# Tuning a nanobody against an anti-sigma B factor antagonist

The target, an anti-sigma B factor antagonist from Gammaproteobacteria: MNEINNDREVMSFEGDMTIYTAESIKQDLFSEISKKKHIDVDLSDVSEFDTAGFQALIFGKKYASDSGIELRICGASEAVSEVFQLYGMSDVLESHHES

The starting nanobody (VHH): QVQLQESGGGLVQAGGSLRLSCAASGTFGIILIMGWYRQAPGKEREFVATINIFGRTKYADSVKGRFTISRDNAKNTVYLQMNSLKPEDTAVYYCAVNAFDSETGELIPGYWGQGTQVTVSS

In silico complex, binder last:
């Protein structure tokens, strides 16, 4: 079993996580995961959030998990939280409340 | 489009066990949540168990400790191991998934299977 680097990266997003930006967001997440560091994603300043933004986050978190990387969502705006709640995935937002 | 194929239902004596399977096929994106619901004659459909893509599970209180849900992401298949079956578990069991539509990108919250009958005799 290989230990993951204890250094954590914080990625902050703001503004739009939508169909127009989702592919760029996915590529940024995949790039950070390839560095083999745990990732905290702060979405507190995301003002627009749609299904494409949601998919980008889910793909990223799944890919991180498959690679042994913990991707936590450490903050979420109301726009983000509403979409996660709509899709029954709010527990993904709550998991970062544990140490 | 998602097609769901349930199997594993049947007639079993009280105290017995059954394992249900449901394989998802067709054209779809990520399957976020897979689950089981049941409907007894004359009753509303009720939640039994779900498992999300990250392995987190939820169970109805009436089945906790007796039923175990699991999923095989490589086969897009969900299982329900039902132990210590009781006559009140008699119902049609439906597989359900929430999956993204590969063409529109929308999450479709209710792809349903055709159901499989589980009958528990005393």
């Amino acid at each position: 079993m290989n230990e993951i680097n204890n250094d954590r990266e914080v990625m902050s997003f703001e503004g739009d996580m939508t169909i127009y930006t989702a592919e760029s967001i996915k590529q940024d997440l995949f790039s950070e995961i390839s560095k083999k560091k745990h990732i905290d994603v702060d979405l507190s300043d995301v003002s627009e959030f749609d299904t494409a933004g949601f998919q980008a986050l889910i793909f990223g978190k799944k890919y991180a998990s498959d690679s042994g990387i913990e991707l936590r969502i450490c903050g979420a705006s109301e726009a983000v939280s509403e979409v996660f709640q709509l899709y029954g995935m709010s527990d993904v937002l709550e998991s970062h409340h544990e140490s | 489009q998602v097609q769901l194929q349930e199997s594993g239902g049947g007639l079993v004596q009280a105290g017995g066990s059954l394992r249900l399977s449901c394989a998802a096929s067709g054209t779809f994106g990520i399957i976020l949540i897979m689950g089981w619901y049941r409907q007894a004659p004359g009753k509303e459909r009720e939640f039994v168990a779900t498992i999300n893509i990250f392995g987190r599970t939820k169970y109805a209180d009436s089945v906790k400790g007796r039923f175990t849900i699991s999923r095989d992401n490589a086969k897009n298949t969900v299982y329900l191991q039902m132990n210590s079956l009781k006559p009140e578990d008699t119902a049609v069991y439906y597989c359900a998934v929430n999956a993204f539509d590969s063409e529109t990108g929308e999450l479709i919250p209710g792809y349903w299977g055709q159901g499989t009958q589980v009958t528990v005799s005393s």

The site was mostly helical. Target Phe54, Ile58, Phe59, Tyr87 and Met89 formed a largely hydrophobic surface, with polar Thr51, Gln55, Lys61, Lys62 and Asp91 nearby. Numbering is sequential along each chain, not an antibody scheme, and both chains have a Phe54.

Nothing was measured in a lab: all structures were predicted, and each effect was judged from the computed interface. Every step mutated the incumbent, meaning the best nanobody so far.

## Step 1: Arg56→Gly

Arg56 in CDR2 only grazed target Asp91 and Ser95. Following the mutation, the complex was predicted to be more stable, and Gly56 was kept. Glycine still brushed Asp91, while binder Ile53 gained target Lys61 and binder Phe54 traded target Lys62 for Ile73. Binder Ile33 lost target Gly88. Glycine's backbone freedom may have let CDR2 settle better.

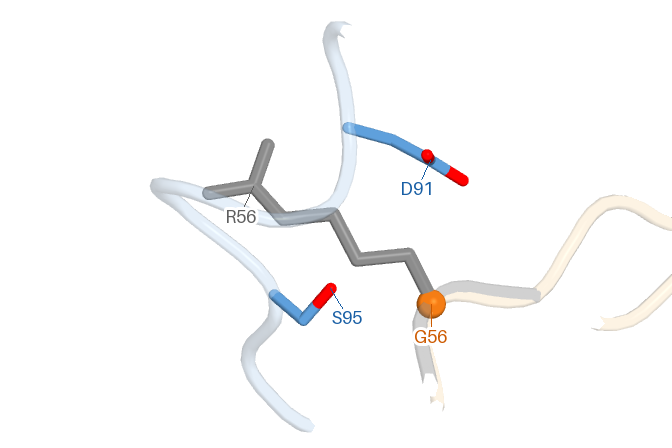
Arg56→Gly with the old binder laid onto the new pose, showing the old side chain in gray, the new residue in orange, and target Asp91 and Ser95 in blue. Here and below, any dashes link polar atoms that lie close in one sampled model; the text follows the consensus of the predictions, so the two can differ.

## Step 2: Gly56→Ala + Phe100→Tyr

Gly56 lay near target Asp91, and Phe100 in CDR3 rested against target Phe54, Gln55 and Tyr87. Predicted affinity stood far below that of the incumbent, which stayed. No reliable pose emerged. A hydroxyl may be costly to bury at 100, or alanine may restrict CDR2, but the two effects were not separated.

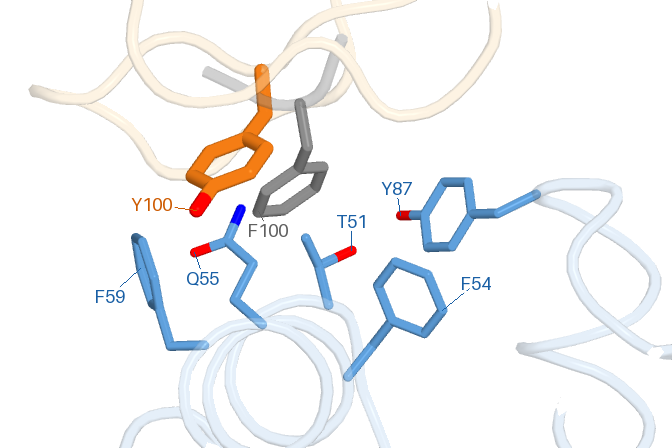
Phe100→Tyr with target Thr51, Phe54, Gln55, Phe59 and Tyr87.

## Step 3: Leu32→Pro + Thr104→Gly

Leu32 in CDR1 contacted target Phe54, Ile58 and Met89, while Thr104 in CDR3 skimmed Gln55. The pair made the nanobody bind worse in the model and was dropped. The pose shifted, leaving Pro32 only faint contact with target Met89, and Gly104 with Thr51, Ala52 and Gln55. Lost hydrophobic packing is a plausible cause, though a looser CDR3 could have contributed.

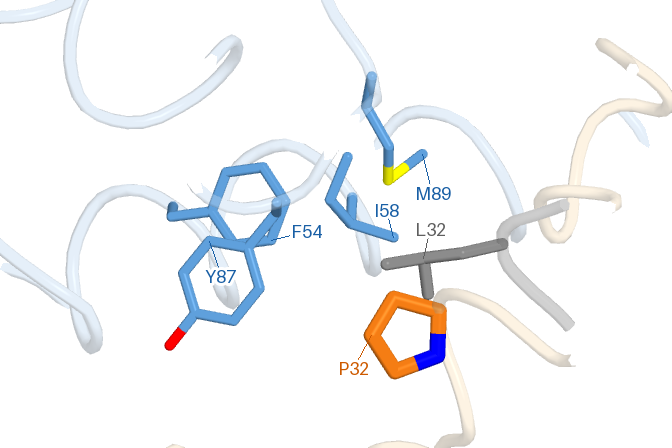
Leu32→Pro with target Phe54, Ile58, Tyr87 and Met89.

## Step 4: Ser102→Thr

Ser102 in CDR3 sat against target Phe59. The variant outperformed the incumbent in predicted binding and replaced it. Thr102 kept that contact and added a backbone hydrogen bond to target Gln55. Its branched side chain probably steadied the loop while offering the aromatic ring an extra methyl group.

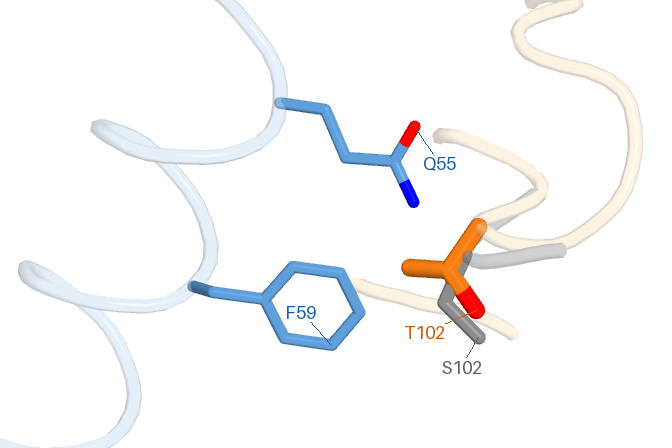
Ser102→Thr with target Gln55 and Phe59.

## Step 5: Thr102→Arg

Thr102 engaged target Gln55 and Phe59. Modelled in complex, the arginine variant seemed a far weaker binder, so threonine stayed. Arg102 found no lasting contact, and the pose moved, separating binder Ile30, Ile53 and Phe54 from target Ile58, Lys61 and Ile73, respectively. A long, charged side chain apparently did not suit this spot.

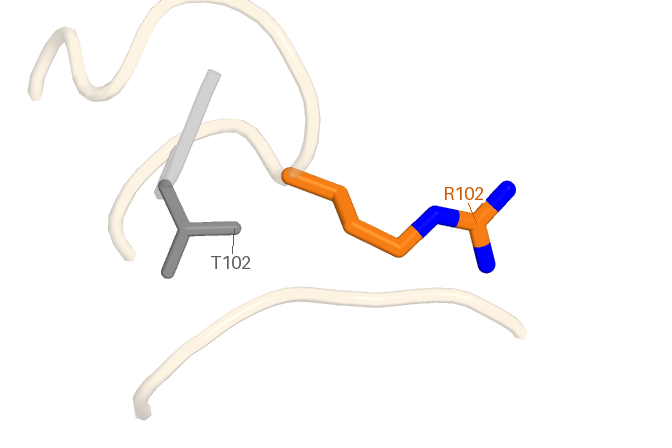
Thr102→Arg, with the old binder laid onto the new pose.

## Step 6: Ile51→Thr + Thr102→Ser

Ile51 in CDR2 had no consistent target contact, whereas Thr102 met Gln55 and Phe59. Carrying both mutations, the modelled complex appeared less stable, and neither was kept. Ser102 still touched target Phe59 but lacked the bond to Gln55. Undoing step 4 could explain the drop, although position 51 may share the blame.

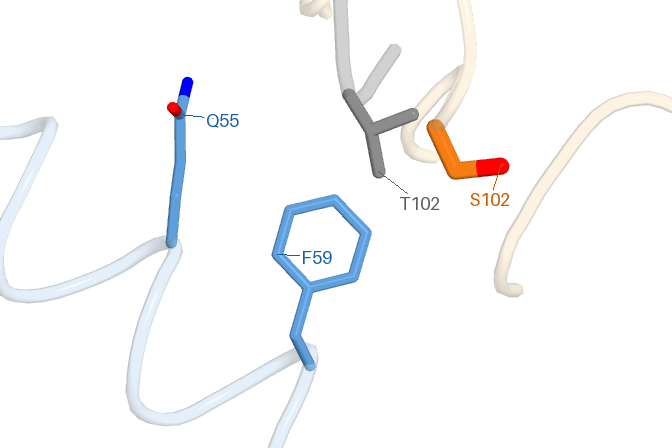
Thr102→Ser with target Gln55 and Phe59.

## Step 7: Leu107→Ile

Leu107 in CDR3 leaned on target Tyr87. After the mutation, the complex was computed to be about equally stable, and the incumbent stayed. Ile107 made the same contact, suggesting that either aliphatic shape can cover the ring.

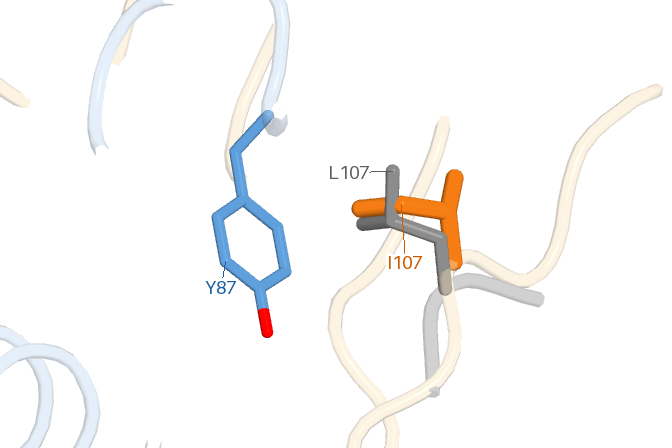
Leu107→Ile with target Tyr87.

## Step 8: Leu32→Ile + Gly105→Arg

Leu32 touched target Phe54, Ile58 and Met89, and Gly105 in CDR3 made a backbone hydrogen bond to Tyr87. Predicted affinity rose above the incumbent's, and both mutations were carried forward.

Ile32 kept leucine's partners and added target Tyr87. Arg105 retained the backbone bond, lay along target Thr51, Ala52 and Gln55, and hydrogen-bonded to Thr51. Binder Ile33 and Phe54 also picked up target Gly88 and Leu71, respectively. A snugger fit at 32, arginine's reach to the polar rim, or both could account for the gain.

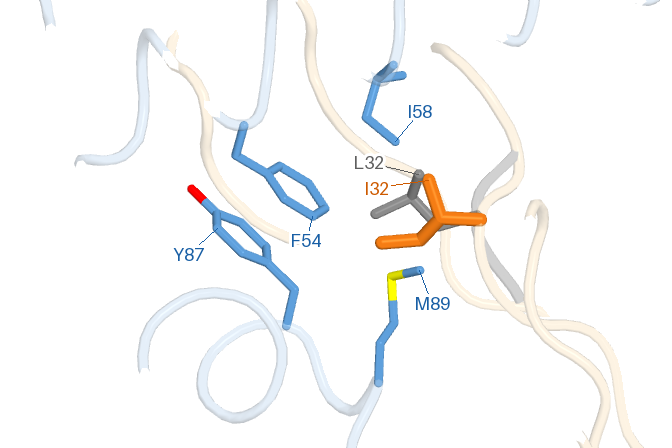
Leu32→Ile with target Phe54, Ile58, Tyr87 and Met89.

## Step 9: Asn52→Leu + Phe54→Asn

In CDR2, Asn52 touched target Met89, and binder Phe54 nestled among target Leu57, Ile58, Lys61, Leu71, Ile73, Phe84 and Met89. The pair made predicted binding far worse and was discarded. The variant could not be placed with confidence. A small amide would probably fill that hydrophobic pocket poorly, though Leu52 may also have hurt.

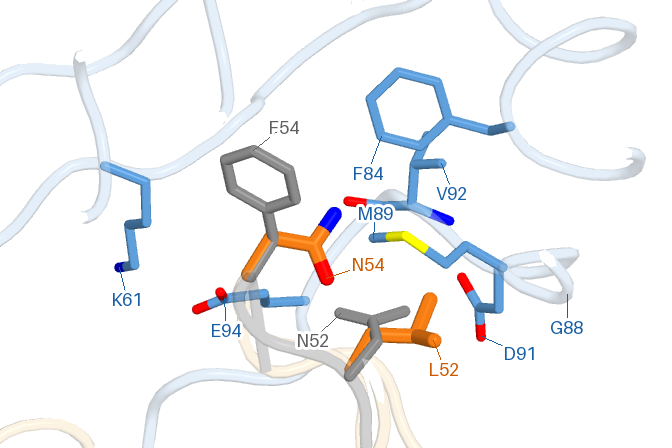
Asn52→Leu + Phe54→Asn laid onto the earlier pose, with target Lys61, Phe84, Gly88, Met89, Asp91, Val92 and Glu94.

## Step 10: Asn52→Gln

Asn52, against target Met89, was now mutated alone. The variant fell far short of the incumbent in predicted binding, so asparagine stayed. There was no dependable pose to inspect. Glutamine keeps the amide but adds a methylene, which suggests that side-chain length matters here.

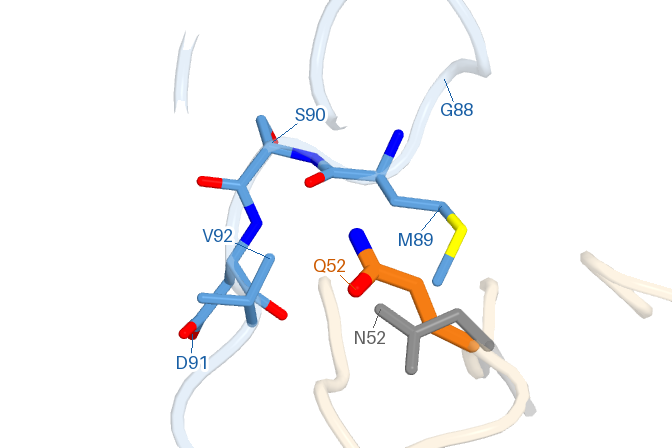
Asn52→Gln laid onto the earlier pose, with target Gly88, Met89, Ser90, Asp91 and Val92.

## Step 11: Gly55→Arg + Phe100→Tyr

Gly55 in CDR2 had no regular target partner, while Phe100 met target Phe54, Gln55 and Tyr87. The modelled variant seemed a far weaker binder and was dropped. As in step 2, no convincing pose emerged. That casts suspicion on tyrosine, but both variants also replaced a CDR2 glycine that the loop may need.

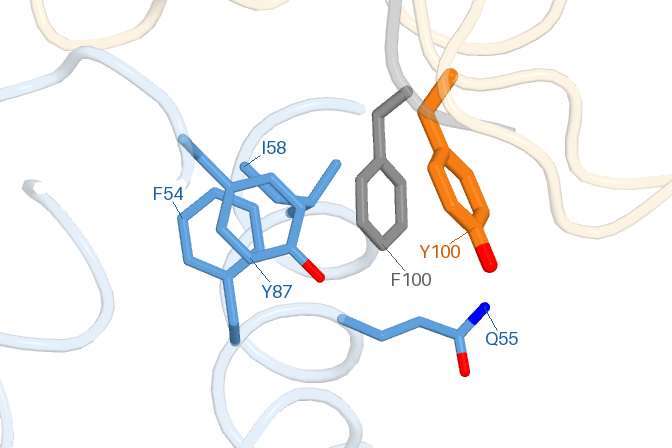
Phe100→Tyr laid onto the earlier pose, with target Phe54, Gln55, Ile58 and Tyr87.

## Step 12: Ile32→Leu + Phe100→Leu

Both old residues touched target Phe54 and Tyr87, with Ile32 also reaching Ile58 and Met89, and Phe100 reaching Gln55. With two leucines, the predicted complex appeared far less stable, and the incumbent stayed. The pose shifted and Leu32 lost target Ile58, although Leu100 kept phenylalanine's partners. Leu32 had been tolerated earlier, so the missing ring is a likely contributor, but it was not tested alone.

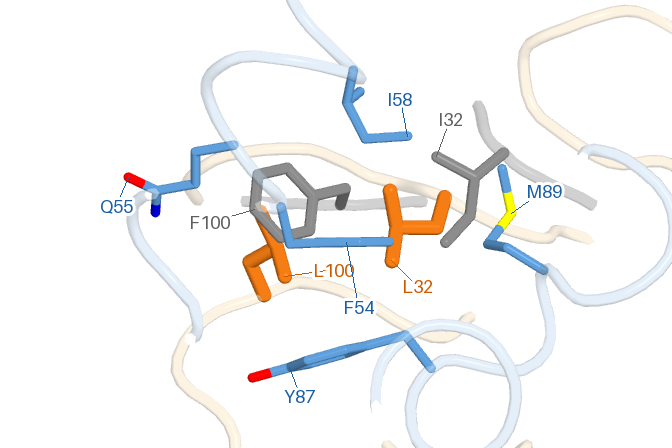
Ile32→Leu + Phe100→Leu with target Phe54, Gln55, Ile58, Tyr87 and Met89.

## Step 13: Thr57→Ala + Ala99→Leu

Thr57 in CDR2 just reached target Asp91, and Ala99 in CDR3 made no persistent contact. Following these mutations, the complex was predicted to be more stable, and the variant became the incumbent.

Neither position gained a target partner. Binder Lys58 formed a hydrogen bond to the backbone of target Gly88, while binder Ile32 lost target Tyr87 and binder Ile33 lost Gly88 and Met89. These contacts do not clearly explain the gain, which may reflect a change in loop shape.

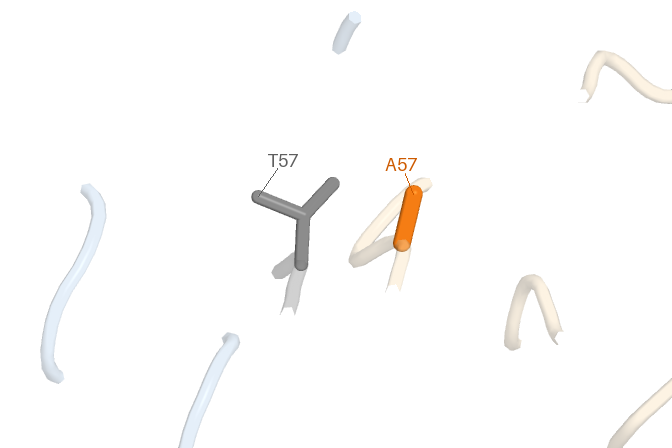
Thr57→Ala, with no target residue close enough to draw.

## Step 14: Thr102→Ser

In this incumbent, Thr102 rested on target Phe59 without the earlier bond to Gln55. Computed affinity with serine stood far below the incumbent's, so threonine was retained. The model gave no trustworthy pose. Together with steps 4 and 6, this suggests that threonine's methyl group matters, through packing or loop shape.

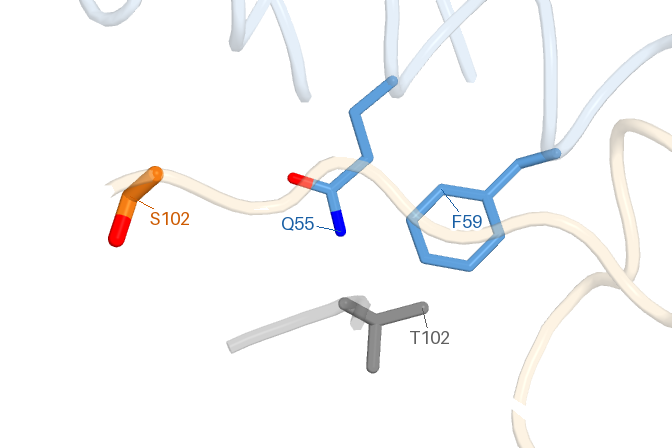
Thr102→Ser laid onto the earlier pose, with target Gln55 and Phe59.

## Step 15: Leu107→Ile

Leu107 still lay against target Tyr87. The mutation made no appreciable difference to predicted binding, and leucine stayed. Ile107 preserved the contact, again suggesting tolerance of either shape, although binder Arg105 lost its hydrogen bond to target Thr51.

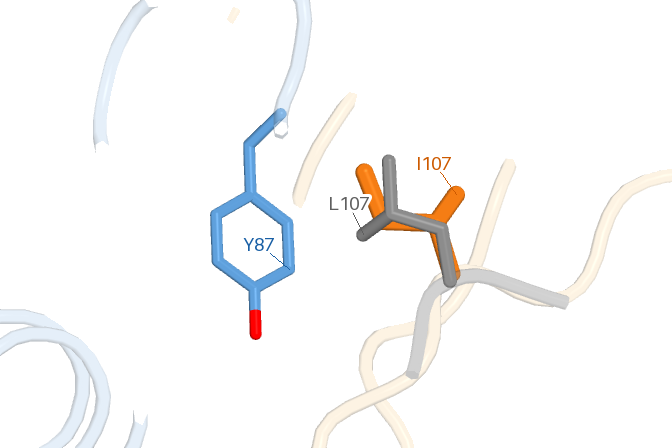
Leu107→Ile beside target Tyr87.

## Step 16: Glu103→Arg

Glu103 in CDR3 had no sustained contact with the target. The variant greatly underperformed the incumbent in predicted binding and was rejected. Arg103 found no partner either, and hydrogen bonds from binder Lys58 to target Gly88 and from binder Arg105 to target Thr51 disappeared. Reversing a charge near Arg105 may have disturbed the loop, though the Thr51 bond had been lost harmlessly in step 15.

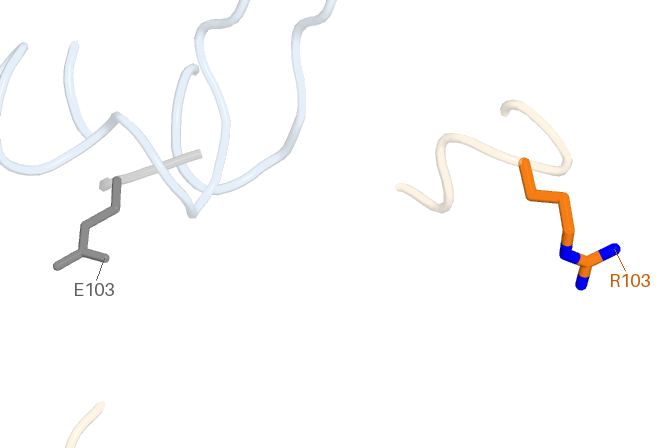
Glu103→Arg, with the old binder laid onto the new pose.

## The final design

The best design came from step 13 and carried Leu32→Ile + Arg56→Gly + Thr57→Ala + Ala99→Leu + Ser102→Thr + Gly105→Arg. It was predicted to bind far better than the starting nanobody, with a confidently modelled interface.

Its sequence: QVQLQESGGGLVQAGGSLRLSCAASGTFGIIIIMGWYRQAPGKEREFVATINIFGGAKYADSVKGRFTISRDNAKNTVYLQMNSLKPEDTAVYYCAVNLFDTETRELIPGYWGQGTQVTVSS

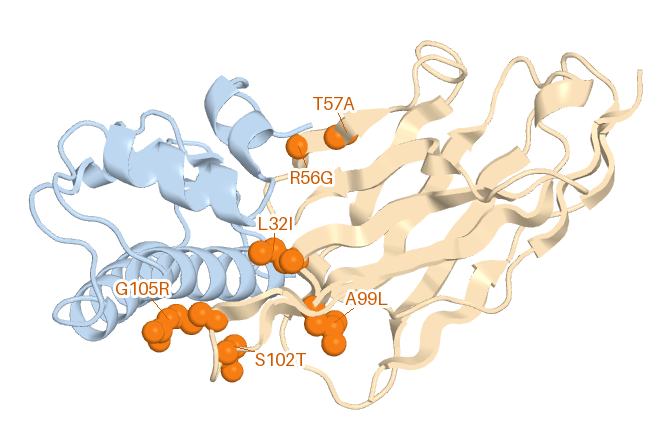
The final complex, with the target in pale blue, the binder in pale orange, and side chains that differ from the start as orange spheres.

## What this target wants

The predictions favor a hydrophobic center. Binder Phe54 fills the pocket around target Ile58, Ile73, Phe84 and Met89, while binder Ile32 and Phe100 cover target Phe54. Small, branched Thr102 suits target Phe59, and either leucine or isoleucine at binder position 107 suits target Tyr87.

Around that center, they favor a short amide at binder position 52, where the final Asn52 hydrogen-bonded to target Asp91, and glycine at 56. Binder Arg105, reaching target Thr51, also belongs to the favored design, but like Ile32, Ala57 and Leu99 it arrived in a pair.

The predictions argue against lengthening binder Asn52, placing serine or arginine at 102, or turning Glu103 into arginine. With less certainty, because the mutations were paired, they also disfavor proline at 32 and replacing the binder's Phe54, Phe100, Gly55 or Gly56.